# Side-chain edits in a nanobody against Immunity protein 70

Target, Immunity protein 70 from Microbacteriaceae: MPSFRVGPISYTVGRADFLGSFFDTITVRLEDGSRGSRYPILASFYTAGELSSATAAIARDELRDVVDALSAFLPTDVVWDADDSTRRPPWGDEIAPSILTLADYHVTADGRRLHEVLDTALDASVRVQRPLRIA

Starting binder, a 117-residue nanobody: QVQLQESGGGLVQPGGSLRLSCAASGSISDIVVHGWYRQAPGKQRELVAAITRRGRPFYADSVKGRFTISRDNAKNTVYLQMNSLKPEDTAVYYCTALVGEDHARYWGQGTQVTVSS

Predicted starting complex, target first:
């Protein structure tokens, strides 16, 4: 199962298709289906599987804007598969009542908001000057 | 703790224009996103346009190029300029705002927009 990794530090994420749903949601809802057109550093991180510490601060700025923008959407606006809008999550369509916006839909396997975990990992990459990887 | 006051709805002919306003009052220091949803009879409520606290606008595909959202920070007011209106734009338009500290979403009472010849 994927994790975010900065040197010896590992951050729990979850299933690969769940991680992909976060980035597909950005592409469809915020980028008109054109991956990286507004958030090229985040898109590059996802597609390449790593991000240098030199660009991690830029990725943090992109992520802050993504979180604000996704807050305009309802959790039901999540995209499971950008290439197949009929694809549904493996666990069904039920969304916990405490999830109020699309920004908070994606929760890691250990119960944290995915965007907060990613921000923490990006911050760590900047501070310790090591790449952030999807492992 | 946030109140949303809408204005500007009404009846208009196809191809016409309307401008909606939504003023926010109360505990408004942490509005993350401010914007508009609409709901036509028998349909689900859908996002029309929103603007983030950083000033970035977002639009539904069905309104791009015809609608413009803008914000007046001094008045805590967002505007929706609706041009080239079509009968399918007929709906109740709801102002909405998300307040970040409480993760609370607020809704206005709604204003009717009717596009009819």
């Amino acid at each position: 199962m994927p994790s975010f990794r900065v040197g010896p530090i590992s951050y729990t994420v979850g299933r690969a298709d769940f991680l992909g749903s976060f980035f597909d949601t950005i592409t469809v809802r915020l980028e008109d289906g054109s991956r990286g057109s507004r958030y090229p550093i985040l898109a590059s991180f996802y597609t390449a599987g790593e991000l240098s510490s030199a660009t991690a601060a830029i990725a943090r700025d992109e992520l802050r804007d993504v979180v604000d923008a996704l807050s305009a959407f309802l959790p039901t606006d999540v995209v499971w598969d950008a290439d197949d809008s009929t694809r549904r999550p493996p666990w069904g369509d039920e969304i916990a009542p405490s999830i109020l916006t699309l920004a908070d839909y994606h929760v890691t396997a250990d119960g944290r908001r995915l965007h907060e975990v990613l921000d923490t990992a990006l911050d760590a990459s900047v501070r310790v000057q090591r790449p952030l990887r999807i492992a | 703790q946030v109140q949303l006051q809408e204005s500007g709805g009404g009846l208009v002919q196809p191809g016409g224009s309307l401008r909606l306003s939504c003023a926010a009052s109360g505990s408004i220091s942490d509005i993350v996103v401010h914007g508009w949803y609409r709901q036509a009879p028998g349909k689900q409520r859908e996002l029309v346009a929103a603007i983030t606290r950083r000033g970035r606008p977002f639009y539904a595909d069905s309104v791009k190029g015809r609608f413009t959202i803008s914000r007046d920070n001094a008045k805590n007011t967002v505007y929706l300029q609706m041009n080239s209106l079509k009968p399918e734009d007929t709906a109740v338009y709801y102002c909405t705002a998300l307040v970040g500290e409480d993760h609370a979403r607020y809704w206005g009472q709604g204003t009717q927009v009717t596009v009819s010849s």

The site centred on a helical stretch of the target bearing Arg64, Asp65, Asp68, Ala69, Ser71 and Ala72. Loops supplied Arg38, Phe73, Leu74 and Thr101 around it. The binder met this surface with all three CDR loops and part of its framework.

Numbering is sequential along each chain rather than by an antibody scheme, and all edits are in the binder. All structures and outcomes were computed, with the interface judged in predicted complexes, and none was measured.

## V33Y+R54T+F58N

In the starting design, binder Val33 rested on target Ser71 and Ala72, and Arg54 lay near the like-charged target Arg64. Binder Phe58 lay against target Leu30, Arg38 and Ala69. The edits rendered the binder far less potent in prediction. No reliable pose emerged, so the cause was unresolved, although tyrosine may have been too bulky for the place valine occupied.

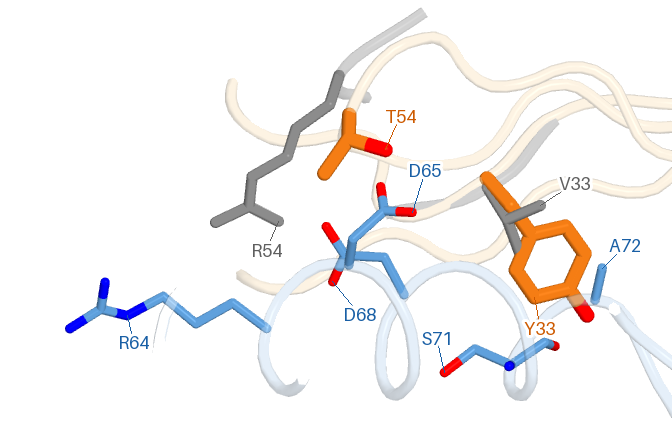
V33Y and R54T overlaid on the earlier pose near target Arg64, Ser71 and Ala72, with old side chains gray, new ones orange and target residues blue. Only one of the repeated predictions is pictured each time, with dashes for its possible hydrogen bonds; the discussion ignores those that don't recur across predictions.

## A50M+R53Y+R56E+R105V

Binder Ala50 grazed target Ala72, while Arg53 and Arg56 formed salt bridges with target Asp68 and Asp65, respectively. Binder Arg105 hydrogen-bonded to the backbone of target Ser71. In simulations, this mutant bound far less favorably than the running best. It could not be placed with confidence, plausibly because it had shed positive charge facing an acidic helix.

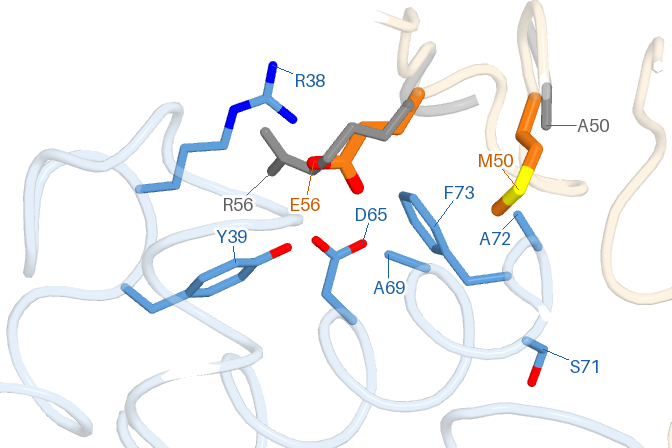
R56E and A50M overlaid on the earlier pose near target Arg38, Asp65 and Ala72.

## V32I+R53S+P57L+G100R

Binder Val32 and Arg53 both leaned on target Asp68. Binder Pro57 brushed target Arg38, and Gly100 had no stable partner. Under these edits, predicted affinity went down. The pose was uncertain. Serine could not have kept the salt bridge to target Asp68, but no edit was isolated.

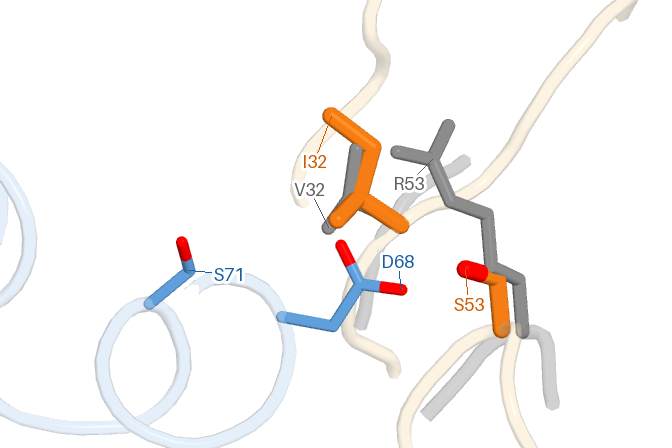
V32I and R53S overlaid on the earlier pose beside target Asp68 and Ser71.

## T52K+R56K+H103Y+R105V

Binder Thr52 sat against target Asp68, Arg56 paired with target Asp65, and Arg105 bonded to the target Ser71 backbone. Binder His103 lightly touched target Leu100, Asp104 and Arg113. The substitutions greatly reduced predicted affinity. With no dependable model of the complex, contacts offered no explanation.

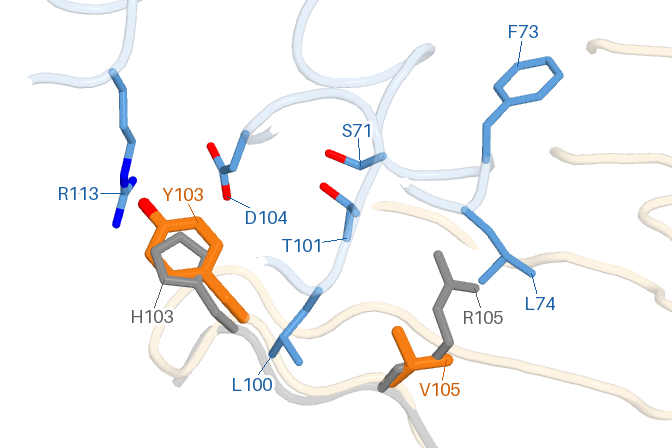
H103Y and R105V overlaid on the earlier pose near target Ser71, Leu100, Asp104 and Arg113.

## R54D

This single edit reversed the charge of binder Arg54, in CDR2, which lay close to target Arg64. Computed affinity fell far below that of the running best, and no trustworthy pose was found. Any relief of repulsion was probably outweighed by placing a carboxylate near target Asp65 and Asp68.

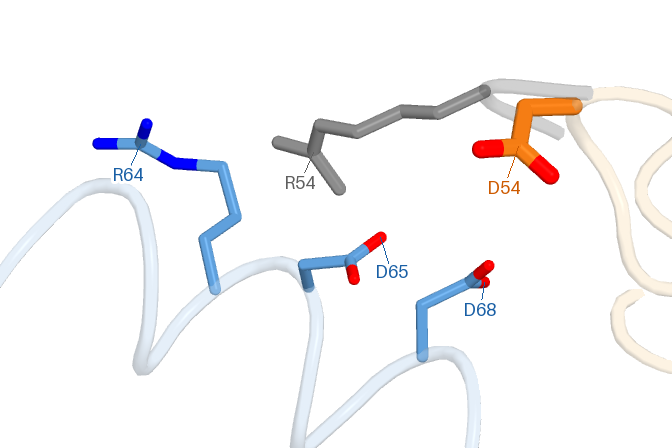
R54D beside target Arg64, Asp65 and Asp68.

## T52S+R53Y+L98E

Binder Thr52 and Arg53 contacted target Asp68, and Leu98 in CDR3 rested on target Thr101. The edits made the modelled binder far less potent. Its position on the target was unresolved. Losing the arginine's salt bridge and putting a charge at a nonpolar contact may both have been costly.

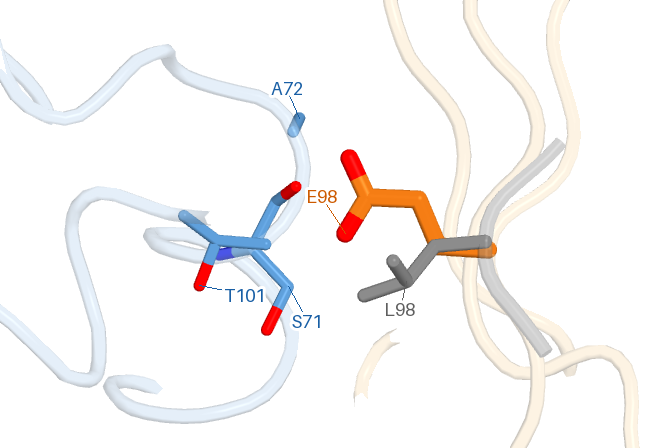
L98E overlaid on the earlier pose near target Ser71, Ala72 and Thr101.

## R53K+R54H+F58D

In CDR2, binder Arg53 paired with target Asp68, Arg54 neighboured target Arg64, and Phe58 covered target Leu30, Arg38 and Ala69. The simulated mutant bound far less favorably than the running best and had no convincing pose. Lysine kept the charge at position 53, but the loop as a whole became less positive and lost a hydrophobic anchor, either of which could have mattered.

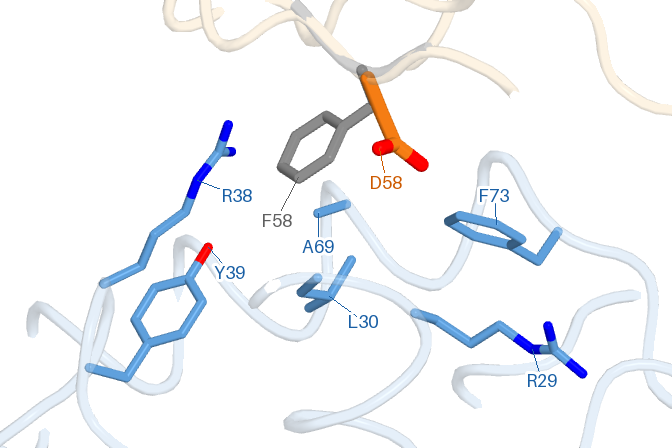
F58D overlaid on the earlier pose among target Leu30, Arg38, Ala69 and Phe73.

## R54E

Binder Arg54, near target Arg64, was exchanged for glutamate, which reaches one carbon further than aspartate. Under R54E, predicted affinity dropped sharply, again without a reliable pose. Both acids had now failed as single edits, suggesting that the surrounding target aspartates mattered more than the one nearby arginine.

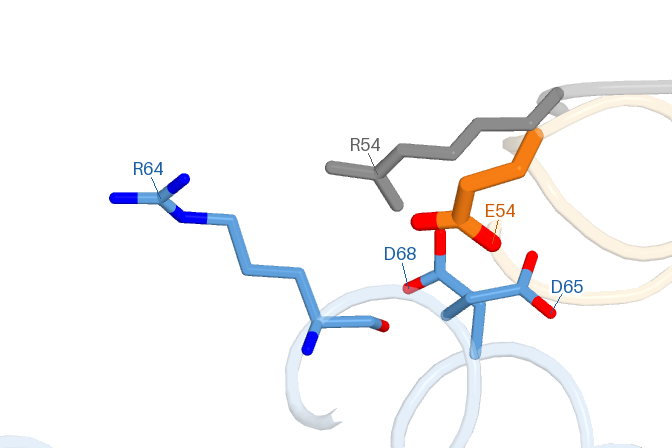
R54E overlaid on the earlier pose beside target Arg64, Asp65 and Asp68.

## F58I

The ring of binder Phe58 had lain across target Leu30, Arg38 and Ala69. The F58I substitution greatly enhanced predicted affinity, and the mutant became the running best. Binder Ile58 nestled against target Ala69 and Phe73, while Arg56 also gained contact with target Ala69. The smaller, branched side chain probably fitted this nonpolar patch more closely while preserving the hydrophobic character that asparagine and aspartate lacked.

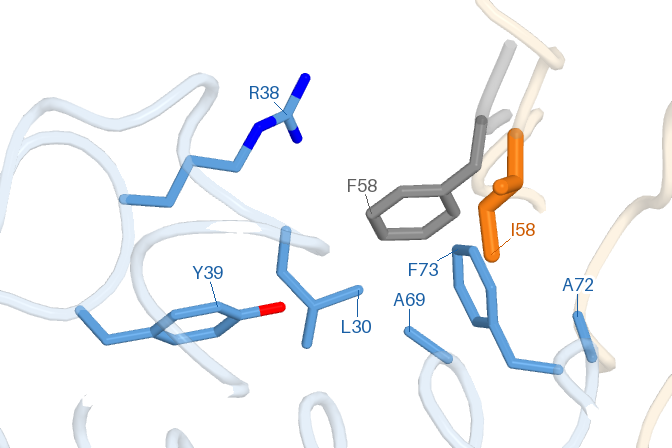
F58I among target Leu30, Arg38, Ala69 and Phe73.

## L98Y+V99S+G100R

Of these CDR3 residues, only binder Leu98 had a steady contact, with target Thr101. Computed affinity increased relative to the running best, and all three edits were carried forward with F58I.

Binder Tyr98 spread over target Ser71, Leu100 and Thr101, whereas Ser99 made no lasting contact. Binder Arg100 hydrogen-bonded to target Ser71 and formed a salt bridge with target Asp104, despite the nearby target Arg113. Binder Arg56 lost its contact with target Ala69. Broader packing and the new ion pair probably contributed, though their shares could not be separated. G100R had earlier appeared in a losing mutant, which showed how little a combination reveals about any one edit.

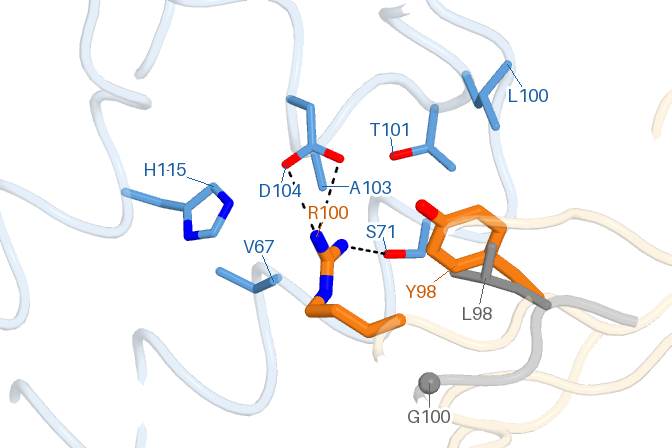
L98Y and G100R near target Ser71, Leu100, Thr101 and Asp104.

## V33I+T52I+R53E+R105K

Binder Val33 touched target Ser71 and Ala72, and Thr52 touched target Asp68 and Ala69. Binder Arg53 paired with target Asp68, and Arg105 bonded to the target Ser71 backbone. These edits left the binder far less potent in prediction, with no credible pose. Turning a salt bridge into an encounter between acids was a likely contributor.

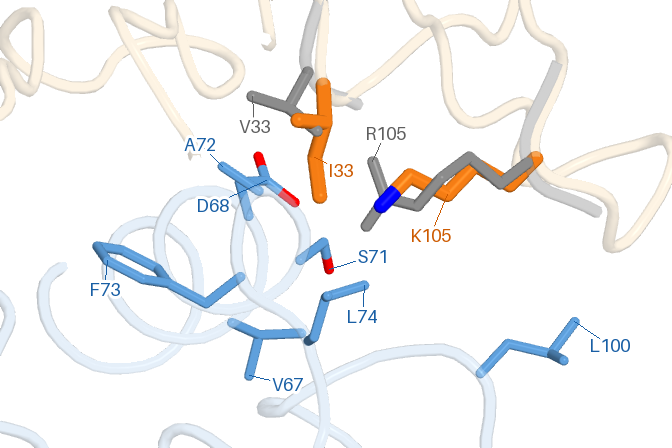
R105K and V33I overlaid on the earlier pose near target Ser71, Ala72 and Leu74.

## R53P+R54H+I58T

Binder Arg53 held target Asp68, Arg54 hydrogen-bonded to the backbone of target Asp61, and Ile58 lay on target Ala69 and Phe73. In simulations, the mutant bound far less favorably than the running best.

Binder Pro53 and His54 made no steady contacts. Binder Thr58 kept target Phe73 and hydrogen-bonded to target Arg38. The unedited binder Arg56 lost its salt bridge to target Asp65 and its hydrogen bonds to target Leu30 and Tyr39. Binder Arg100 picked up target Asp68 and Arg105 reached the target Phe73 backbone, but these gains apparently could not offset the loosening of CDR2.

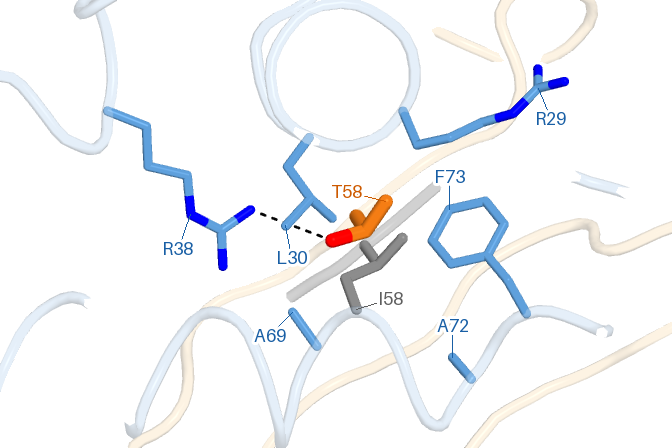
I58T near target Arg38, Ala69 and Phe73.

## R53S+R100K+R105D

Binder Arg53 and Arg100 formed salt bridges with target Asp68 and Asp104, respectively, and Arg105 bonded to the target Ser71 backbone. Under these edits, predicted affinity went down steeply. The binder adopted a different pose, in which Ser53 and Lys100 had no stable partners and Asp105 hydrogen-bonded to target Ser52 and Thr55. The arginines together probably helped fix the original orientation.

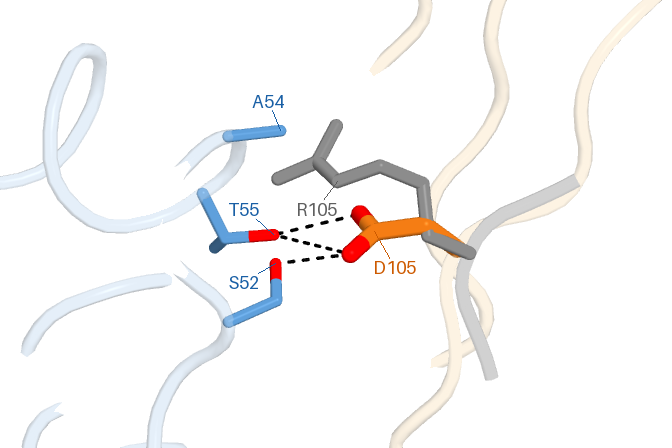
R105D near target Ser52, Ala54 and Thr55, with the old binder overlaid on the new pose.

## V32T+R56I+P57L+H103N

Binder Val32 touched target Asp68, and Pro57 had no steady contact. Binder Arg56 paired with target Asp65 and hydrogen-bonded to target Tyr39 and the Leu30 backbone, but it also pressed against the like-charged target Arg38. Binder His103 bonded to the backbone of target Ser98 and rested on target Leu100. The substitutions enhanced predicted affinity, and all four joined the running best.

Binder Thr32 stayed on target Asp68 and Ile56 lay against target Asp65, while Leu57 and Asn103 made only glancing contacts. Binder Arg54 now packed against target Arg64 and formed a salt bridge with target Asp65, and Arg100 gained target Val67. One interpretation was that Arg54 took over the ion pair while the repulsion from target Arg38 disappeared, although no edit was tested alone.

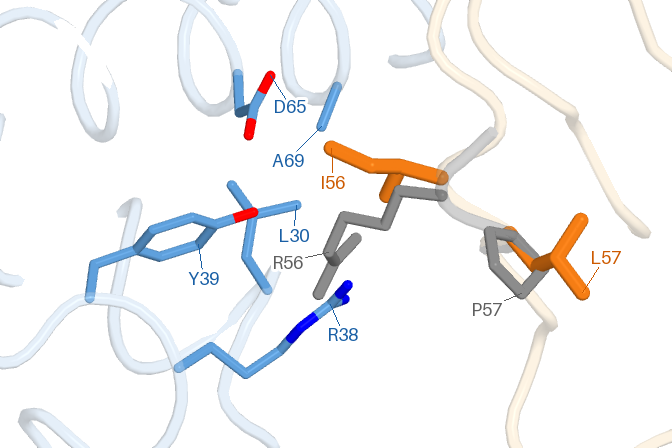
R56I and P57L near target Arg38, Tyr39 and Asp65.

## T52N+I56A+A104S

Binder Thr52 contacted target Asp68 and Ala69, Ile56 contacted target Asp65, and Ala104 skimmed target Leu100. Computed affinity decreased greatly relative to the running best. Binder Asn52 kept only target Asp68, Ala56 merely brushed target Arg38, and Ser104 behaved much as alanine had. Thinner packing of CDR2 against the helix was the likely cause.

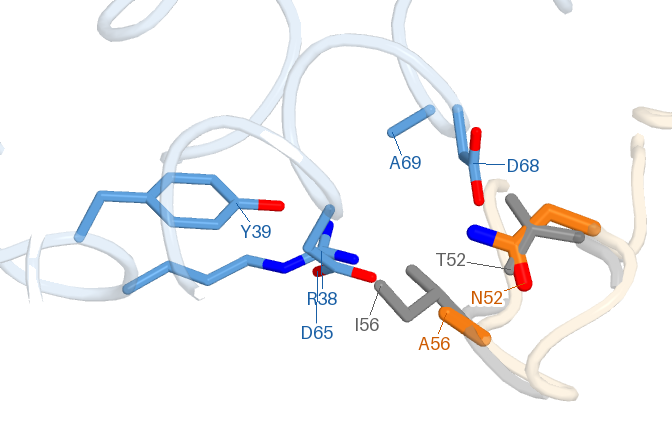
T52N and I56A near target Arg38, Asp65, Asp68 and Ala69.

## T32L+V33I+R54K+N103R

Binder Thr32 rested on target Asp68 and Val33 on target Ser71 and Ala72, while Asn103 grazed target Ser98 and Leu100. Binder Arg54 bridged target Asp65 and Asp68 and bonded to the target Arg64 backbone. The edits rendered the binder far less potent in prediction.

Binder Leu32 and Ile33 lost steady contact, Lys54 retained a salt bridge only to target Asp65, and Arg103 approached the like-charged target Arg113. Binder Thr52, Ile56 and Arg100 also lost packing, while Arg105 and Trp107 gained contacts around target Leu74. The larger CDR1 residues may have displaced the binder from the helix, and lysine may have been unable to reproduce arginine's bonding.

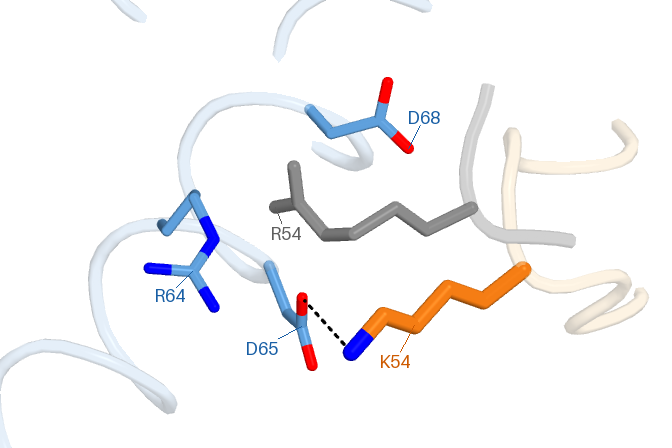
R54K beside target Arg64, Asp65 and Asp68.

## The resulting design

The best design carried V32T+R56I+P57L+F58I+L98Y+V99S+G100R+H103N. It was predicted to bind far more favorably than the starting nanobody, with a confidently modelled interface.

Final sequence: QVQLQESGGGLVQPGGSLRLSCAASGSISDITVHGWYRQAPGKQRELVAAITRRGILIYADSVKGRFTISRDNAKNTVYLQMNSLKPEDTAVYYCTAYSREDNARYWGQGTQVTVSS

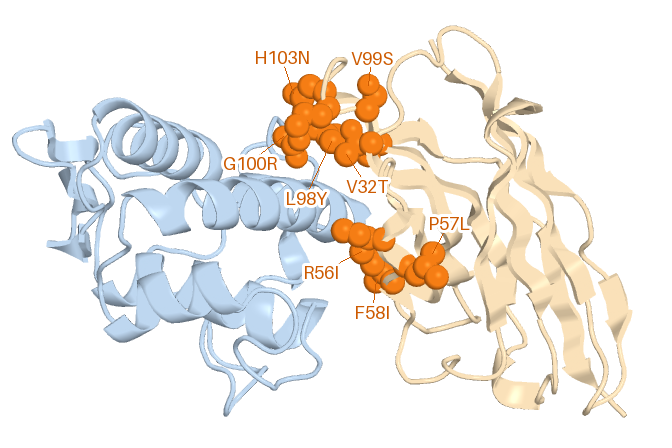
The whole final complex, with the target pale blue, the binder pale orange and side chains that differ from the start as orange spheres.

## What this target wants from a binder

The predictions favored arginine at binder positions 53 and 54, facing target Asp65 and Asp68. Every mutant that replaced either fared worse, although only the acids at 54 were tested singly. Elsewhere in CDR2, the clearest gain came from a branched hydrophobic residue at 58, against target Ala69 and Phe73. Threonine at 52 and isoleucine at 56 completed the packing along the helix.

In CDR3, the models favored tyrosine at 98 over target Leu100 and Thr101, together with arginine at 100 reaching target Asp104. Arginine at 105 supplied a bond to the target Ser71 backbone. Compact side chains suited CDR1 positions 32 and 33. The unedited framework residues Tyr37, Leu47 and Lys64 engaged target Leu74, Phe73 and Asp32, respectively.

The predictions argued most firmly against an acid at binder position 54. On the weaker evidence of combined edits, they also disfavored other acids in CDR2, polar residues at 58, alanine at 56 and added bulk at 32 and 33.